# Reading the interface between a minibinder and a bacterial cytoplasmic protein

The target was a cytoplasmic protein from bacteria. Its binding site spanned several strands, the neighboring helices and a set of loops, one of them rich in glycine. This surface mixed arginines and lysines with hydrophobic side chains and exposed backbone.

Target sequence: MTIYIALLRGINVGGKNIIKMANLRQALESIGLCGVKTYIQSGNVLFKSNEEEEVLRKKIENQIEDVFGFSVKVVLRRAQDLEMIIENCPFSKEAISEAEASSKVESLYVSLLTHAPSEEKIECLNDYRNENDDYIIKGREVFLLFRNSIRNSKLANNLHRLDVPYTVRNWKTINKLMLLAKDMEK

The starting binder, a 93-residue minibinder of helices and loops: MEELRKILKEEKNKLLELLNREGVKEKVKKALSENEQEVFSAFGDYGEDDDVVDEIIEFLENYDVDDPLVSEDELKDVLSGTKQAIEIVKKAL

Here is the predicted structure of the unmutated complex.
Amino acid sequence: MTIYIALLRGINVGGKNIIKMANLRQALESIGLCGVKTYIQSGNVLFKSNEEEEVLRKKIENQIEDVFGFSVKVVLRRAQDLEMIIENCPFSKEAISEAEASSKVESLYVSLLTHAPSEEKIECLNDYRNENDDYIIKGREVFLLFRNSIRNSKLANNLHRLDVPYTVRNWKTINKLMLLAKDMEK
Amino acid sequence: MEELRKILKEEKNKLLELLNREGVKEKVKKALSENEQEVFSAFGDYGEDDDVVDEIIEFLENYDVDDPLVSEDELKDVLSGTKQAIEIVKKAL
């Protein structure tokens, strides 16, 4: 069986889309996902399945809508994909250290997309690169490096212009999910 | 685990009480935003809410400390973030 990580977008924030993790685990087990585990209530879900990514994504989105009554976008990665994301981070250790030294906030984030964006859409982001906000796109990942808080970043606020469903996680969460996925591989 | 859940409930209630005092949210918003890596690094899904204080309040109000399937490691992560948030808030006040 393949270990997958499902990343739900926009649950339990802004007074909207409230899902208890116990109910989420139960709902996902009921459609045949094995060993369902959650990390934090922002919708990081680990599980085992033999099904393909696109089939799983639609099954999970449909089940969430059926059980909880609202639509949630879901991004899936296999554990091996997550490992490659970590190993292939395109920002140098020096660049990351410099950005973190300029502020007390988390500087490195990853936007995980359902599909690789078109070159035309990638060009739309060029105007949002500046001295404080940088990015590098690799396939279905946008690696983001901030010198200031992501919450005030025009780059971060315009990722939707890639026109592909996505979720954003900080680097600490990405690494934690990898550790949890390795724990499941016993 | 029982003791860890008890401590987390106490720290959760302390932080919620601080953040819900009149005028406190606006006063501490910048400090919490500027120390985000030390405060609930697991919020995870950026872009859904620009108000870090409201995100922390909602996270804490909806977090099921008594969920039997939540790992000790997760409870420790949440407790660490909660304690750090309390210190940041107190310093900003």
């Amino acid at each position: 069986m393949t270990i997958y990580i499902a990343l739900l977008r926009g649950i339990n924030v802004g007074g909207k889309n409230i899902i208890k993790m116990a109910n989420l685990r139960q709902a996902l087990e009921s459609i045949g996902l094995c060993g369902v585990k959650t990390y934090i209530q922002s919708g990081n879900v680990l599980f085992k399945s033999n099904e393909e990514e696109e089939v799983l994504r639609k099954k999970i989105e449909n089940q969430i809508e059926d059980v909880f009554g609202f639509s949630v976008k879901v991004v899936l990665r296999r554990a091996q994909d997550l490992e490659m994301i970590i190993e292939n981070c395109p920002f140098s250790k020096e660049a990351i250290s410099e950005a973190e030294a300029s502020s007390k906030v988390e500087s490195l984030y990853v936007s995980l997309l359902t599909h690789a964006p078109s070159e035309e859409k990638i060009e739309c982001l060029n105007d949002y690169r500046n001295e404080n906000d940088d990015y590098i796109i690799k396939g279905r990942e946008v690696f983001l490096l901030f010198r200031n808080s992501i919450r005030n970043s025009k780059l971060a606020n315009n990722l939707h212009r890639l026109d592909v469903p996505y979720t954003v996680r900080n680097w600490k969460t990405i690494n934690k999910l990898m550790l949890l996925a390795k724990d499941m591989e016993k | 685990m029982e003791e860890l859940r008890k401590i987390l409930k106490e720290e959760k209630n302390k932080l919620l009480e601080l953040l819900n005092r009149e005028g406190v949210k606006e006063k501490v918003k910048k400090a919490l935003s500027e120390n985000e890596q030390e405060v609930f690094s697991a919020f995870g899904d950026y872009g859904e809410d620009d108000d870090v204080v409201d995100e922390i309040i909602e996270f804490l109000e909806n977090y099921d400390v008594d969920d039997p399937l939540v790992s000790e490691d997760e409870l420790k992560d949440v407790l660490s973030g909660t304690k750090q948030a309390i210190e940041i808030v107190k310093k900003a006040l």

None of these binders was made or assayed, and all structures and effects on binding are predictions. Each trial applied one or more mutations to the baseline, meaning the best design so far, and was compared with it. Mutations always refer to the binder.

## The loop between helices 2 and 3

Trial 1, Y46F, was predicted to be neutral and was not kept. In the binder's long loop, Y46 had rested against target I150, R151 and V168. Phenylalanine, which lacks the hydroxyl, only grazed the first two. Binder D45 also lost its contact with target R9 and its hydrogen bond to the backbone of target G10. The contacts did not explain why these losses carried no apparent cost.

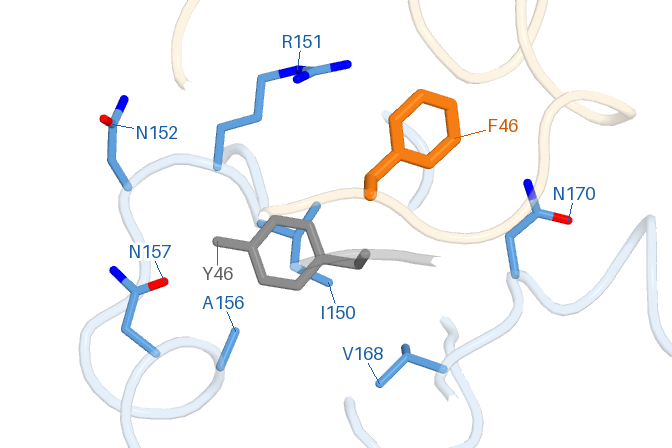
Y46F is shown near target I150, R151 and V168, with the old side chain in gray, the new one in orange and target residues in blue. Throughout, dashed lines are the polar contacts of just the one model drawn; the text counts only contacts that most of the models share.

In trial 2, Q37H scored level with the baseline, which stayed in place. The loop glutamine had lain along target K104, V105 and E106, and histidine retained the latter two. Binder E36 picked up target V105, while binder S41, A42 and D45 each gave up a contact. Either polar side chain seemed adequate here.

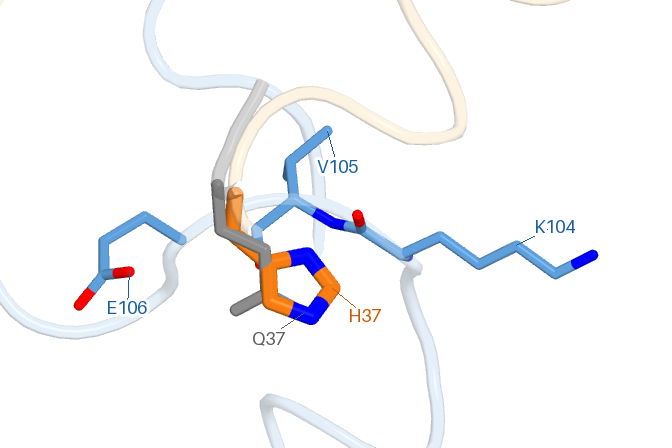
Q37H is shown beside target K104, V105 and E106.

Trial 3, F43D+E55D, was computed to be favorable and became the baseline. Binder F43 had hydrogen-bonded through its backbone to target S42. Aspartate instead lay against target R9 and hydrogen-bonded to target T167 and the G10 backbone. On helix 3, the shorter D55 preserved the salt bridge to target R151. The binder also shifted, so that its Q37 left the target and its E38 settled against target N170 and K172, near the acidic E106. A small polar residue plausibly suited the surroundings of position 43 better than phenylalanine, although this trial could not divide the credit between the mutations.

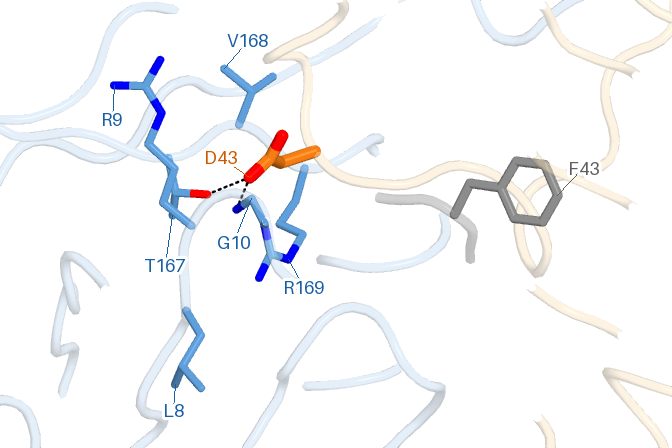
F43D is shown with target R9, G10 and T167, with the old binder laid onto the new pose.

D43W, in trial 4, scored below the baseline and was dropped. Tryptophan gave up the aspartate's contacts with target R9, G10 and T167, leaned on target I40 and restored the backbone hydrogen bond to target S42 seen with phenylalanine. The pose moved again, and binder E38 lost its hold on target N170 and K172. The resemblance to phenylalanine suggested that a large hydrophobic ring here steered the loop into a less favorable arrangement.

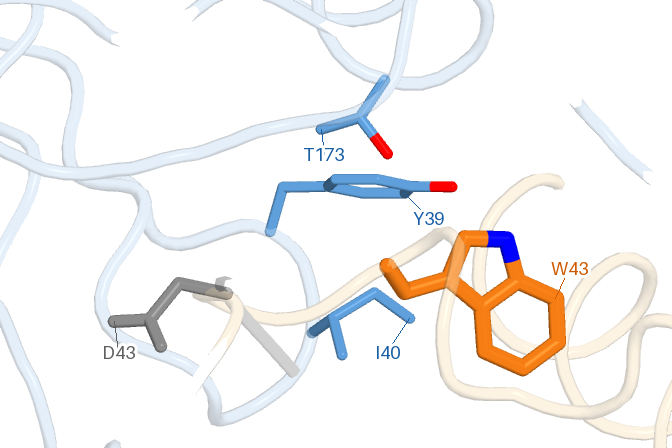
D43W is shown near target Y39, I40 and T173, with the old binder superimposed on the new pose.

Trial 5 combined G44V+V52D, which was predicted to diminish binding sharply and was discarded. In the loop, G44 had only brushed target I150 and V168, and valine made similarly faint contact with target S42 and V168. On helix 3, D52 stayed against target R151, as V52 had, and added a salt bridge. However, the bridges from binder E36 to target R151 and from binder E38 to target K172 disappeared. A branched valine may have strained the loop, or the new aspartate may have competed for the arginine. The pair left both possibilities open.

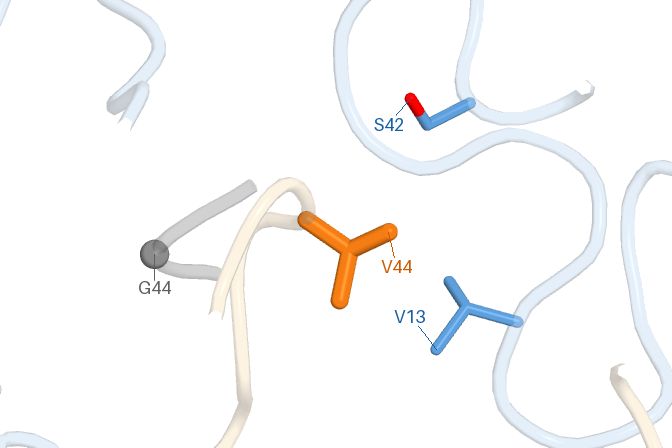
G44V is shown with target V13 and S42, with the old binder laid onto the new pose.

For trial 6, A42N, the predicted effect was neutral, so alanine stayed. It had touched target V13, whereas asparagine found no lasting partner. That small hydrophobic contact from the loop apparently contributed little.

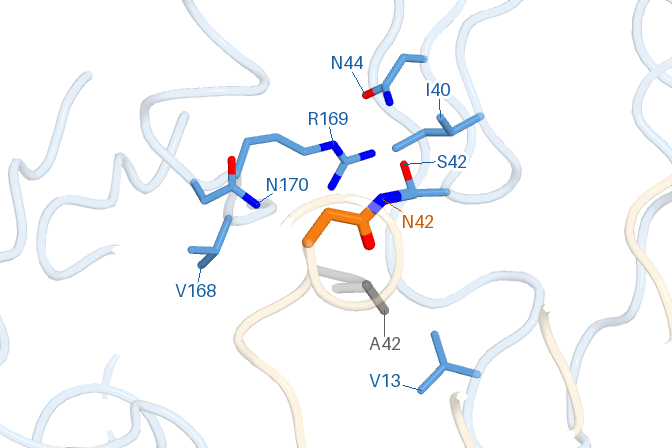
A42N is shown among target V13, I40, S42 and V168.

## The loop after helix 3

Trial 7, D67F, was predicted to be strongly deleterious and was rejected. Binder D67 had formed a salt bridge with target R25, the same arginine that binder L69 lay against. With phenylalanine, the binder could not be placed reliably on the target, so no new contacts could be read. Loss of the charge pair was a likely cause, though a bulky hydrophobic ring might also have disturbed the loop.

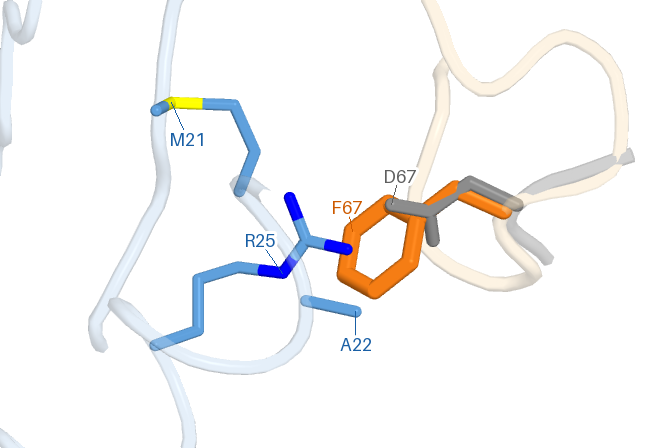
D67F is shown near target M21, A22 and R25, with the variant laid onto the earlier design's pose.

## Helix 2 and the loop that follows it

In trial 8, D43Q scored about the same as the baseline and was not adopted. Glutamine exchanged the aspartate's contacts with target R9, G10 and T167 for packing against target R169. A negative charge therefore seemed dispensable at position 43, where an uncharged polar side chain did as well.

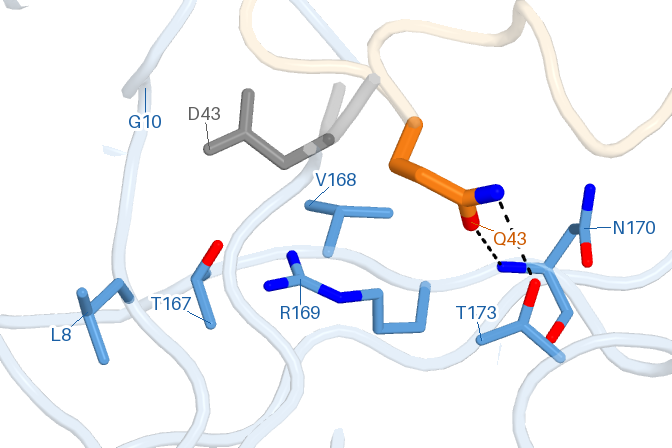
D43Q is shown with target G10, T167 and R169.

Trial 9, E38D, was computed to be neutral, leaving the baseline unchanged. The loop glutamate had touched target N170 and K172 and formed a salt bridge with the lysine. Aspartate kept the lysine contacts and hydrogen-bonded through its backbone to target N170. Both acids sat near target E106, so shortening the side chain left a possible repulsion in place.

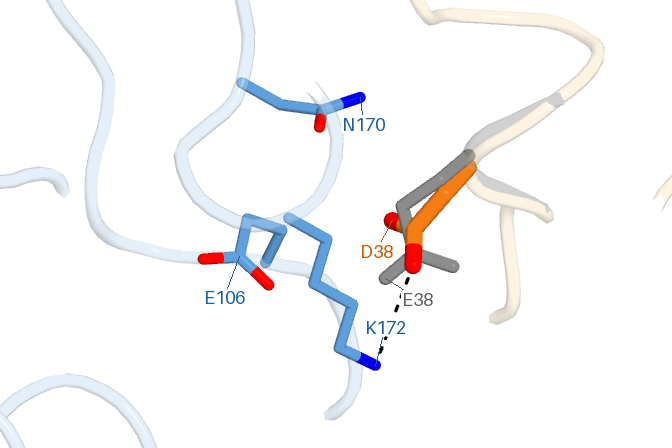
E38D is shown beside target E106, N170 and K172.

E38S, in trial 10, was predicted to boost binding and was carried forward. Serine lost the salt bridge to target K172 but still lay against that residue, and its backbone hydrogen-bonded to target N170. It also removed the negative charge beside target E106. Because aspartate had made the same backbone bond without benefit, relief of repulsion was the likelier explanation. A salt bridge can be worth giving up when its acid also faces another acid.

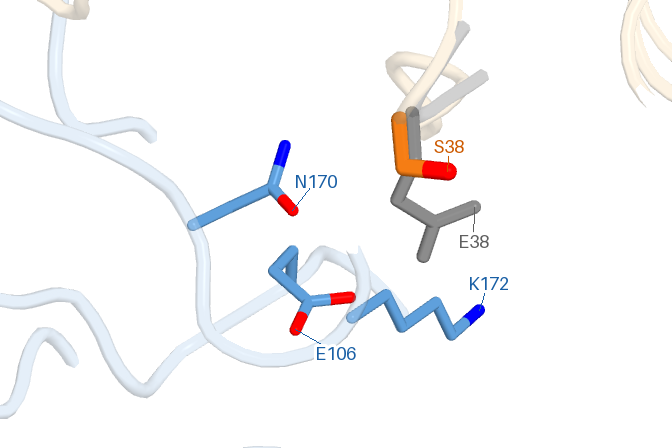
E38S is shown with target E106, N170 and K172.

Trial 11, S33E, scored above the baseline and replaced it. On helix 2, serine had by now only skimmed target V105, S149 and R151. The longer glutamate reached target R151 and hydrogen-bonded to target N152, while binder E34 gained a backbone-to-backbone hydrogen bond with target V105. Greater reach and an acid near an arginine probably both helped, although no salt bridge was modelled for E33.

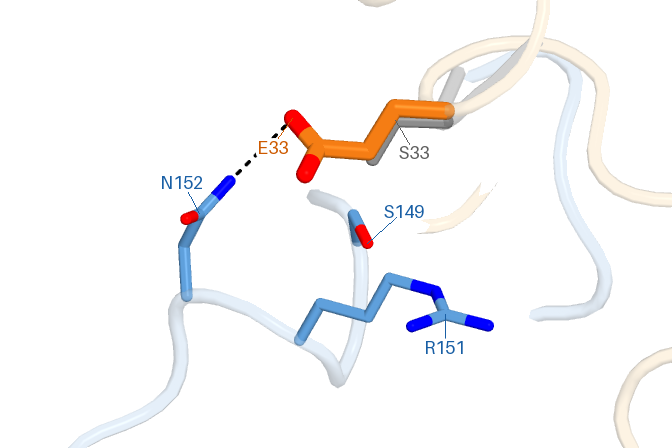
S33E is shown near target S149, R151 and N152.

Trial 12 paired the loop mutations A42W+D50L, with a neutral predicted result, and neither was kept. Both original residues had made only glancing contact. Tryptophan lay against target G10, V13 and S42 and hydrogen-bonded to the backbone of target I11. Leucine met target V13 and bonded through its own backbone to target R151. The cost of burying polar groups or rearranging the loop may have offset these added contacts.

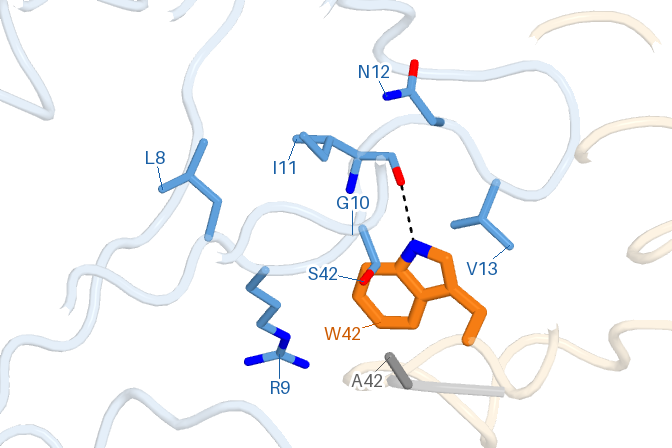
A42W is shown with target G10, I11, V13 and S42.

## Helices 2 to 4 and their connecting loops

In trial 13, F59W+D77K was computed to be highly unfavorable and was discarded. On helix 3, F59 had covered target I40 and Q41, with a backbone hydrogen bond to the latter. On helix 4, D77 had hydrogen-bonded to target Y39 and formed a salt bridge with target K176. The variant had no dependable bound arrangement. Lysine would have set a positive charge against another, and tryptophan may have been too large, but neither mutation was tried alone.

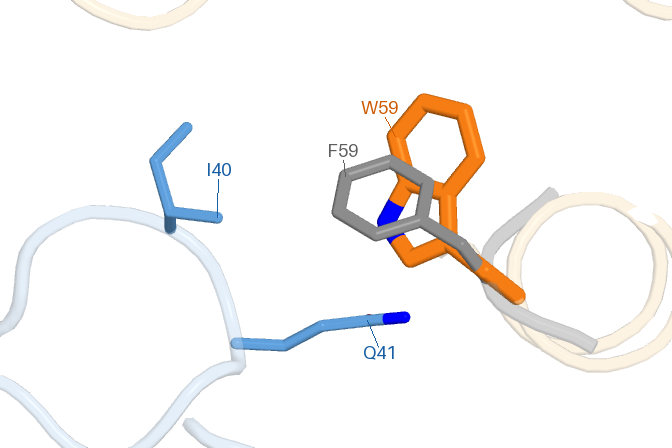
F59W is shown beside target I40 and Q41, with the variant superimposed on the earlier design's pose.

E34V+D43H, in trial 14, scored on a par with the baseline and was not retained. On helix 2, valine preserved the glutamate's bond to target V105, as was reasonable for an interaction between backbones. In the loop, histidine traded the aspartate's hydrogen bond to target G10 for contact with target R169. This echoed glutamine and supported the idea that position 43 accepted several polar residues.

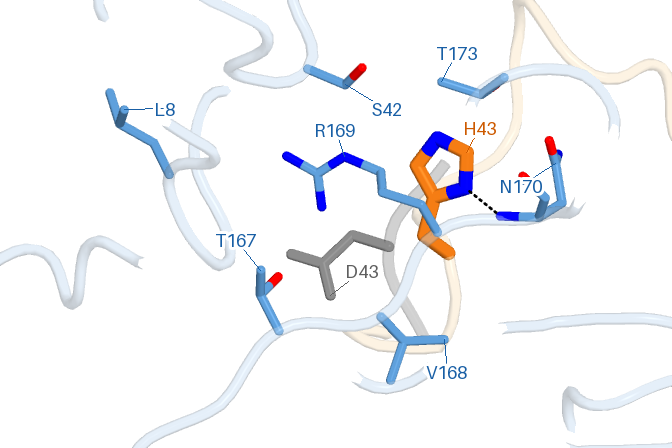
D43H is shown among target T167, V168 and R169.

Trial 15, E58W, was predicted to be neutral, and glutamate remained. From helix 3, it had touched target V13 and hydrogen-bonded to the backbone of target G14 and G15. Tryptophan instead spread over target N12, G15 and I18. Elsewhere, binder N35 left target K104, and binder Y63 lost its backbone bond to target Q41. Broader packing on the glycine-rich loop may have compensated for the lost hydrogen bonds.

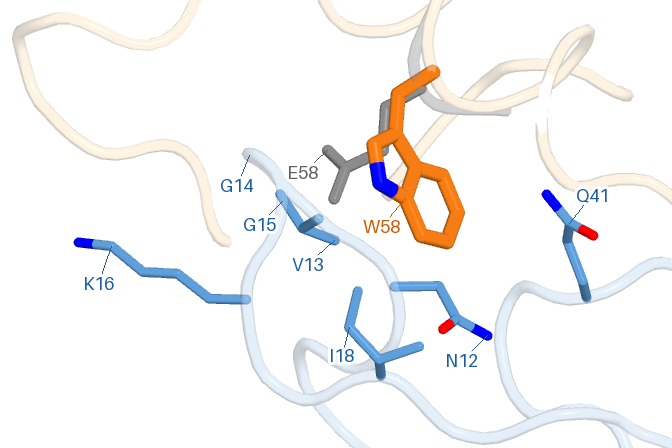
E58W is shown with target N12, V13, G14, G15 and I18.

Y63I, in trial 16, was predicted to be deleterious and was set aside. In the loop after helix 3, tyrosine had both packed against target Q41 and bonded to it through the backbone. Isoleucine kept only the packing. Binder V39 also left target I40, although binder D55 and E58 gained contacts with target G14 and I18, respectively. The same backbone bond had vanished without penalty in trial 15, so the contacts did not fully explain the result. A branched side chain may have fitted this loop less well than a flat ring.

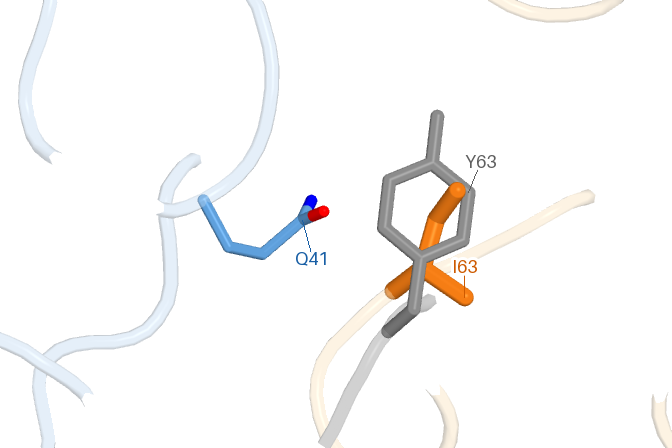
Y63I is shown beside target Q41.

Trial 17, G44A, was predicted to be beneficial and became the baseline. Where the loop glycine had hardly reached target I150 and V168, alanine nestled against target Y109 and V168 and formed a backbone-to-backbone hydrogen bond with the latter. Its neighbors gained as well: binder S41 hydrogen-bonded to target N170, binder D43 formed a salt bridge with target R169, and binder D45 bonded to the backbone of target V168. The methyl group probably filled a small space and steadied the loop along the target strand. Valine may have been too bulky to do so, though it was tried only alongside V52D.

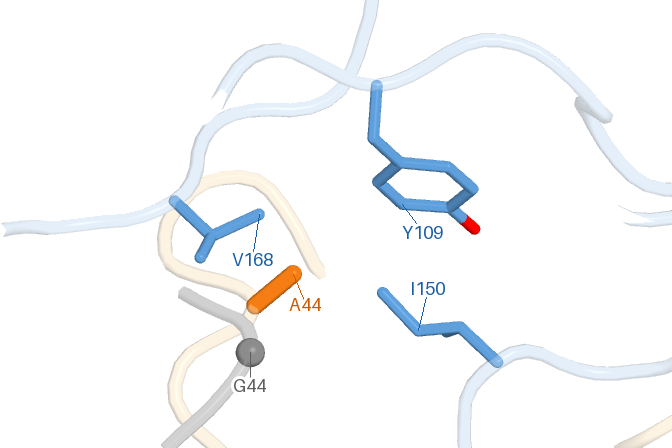
G44A is shown with target Y109, I150 and V168.

## The interface as a whole

The best design carried S33E+E38S+F43D+G44A+E55D. It scored far above the starting binder, and its interface was modelled with confidence.

Final sequence: MEELRKILKEEKNKLLELLNREGVKEKVKKALEENEQSVFSADADYGEDDDVVDDIIEFLENYDVDDPLVSEDELKDVLSGTKQAIEIVKKAL

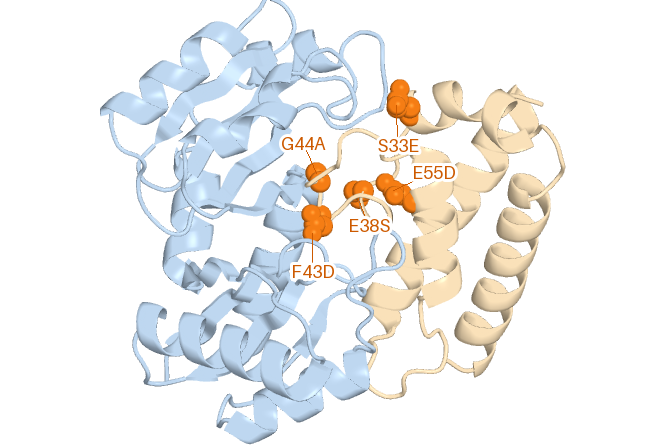
The whole final complex is shown with the target in pale blue, the binder in pale orange and the side chains that differ from the start as orange spheres.

The predictions favored a binder loop that lay closely along target T167 to N170. That meant alanine at binder position 44, a polar residue such as aspartate or glutamine at 43, and a small, uncharged serine at 38. Nearby, glutamate was preferred to serine at binder position 33, where it reached target R151 and N152.

Around this loop, the favored design met the target's basic residues with acids. Binder D45 paired with target R9 and R169, binder E36 and D55 with target R151, binder D67 with target R25, and binder D73 and D77 with target K176. Of these acids, only D67 was replaced on its own, at a large predicted cost. The binder's aromatic F59 and Y63 covered the patch formed by target I40 and Q41.

The predictions argued against a large hydrophobic residue at binder position 43 or 67, an acid at 38 and isoleucine at 63, as well as the pairs G44V+V52D and F59W+D77K. Binder positions 37, 42, 46 and 58 tolerated the changes tried, but even tryptophan's added bulk at 42 or 58 brought no computed gain. Overall, the predictions favored compact side chains along the target's strand, with acids placed near its arginines and lysines and away from its E106.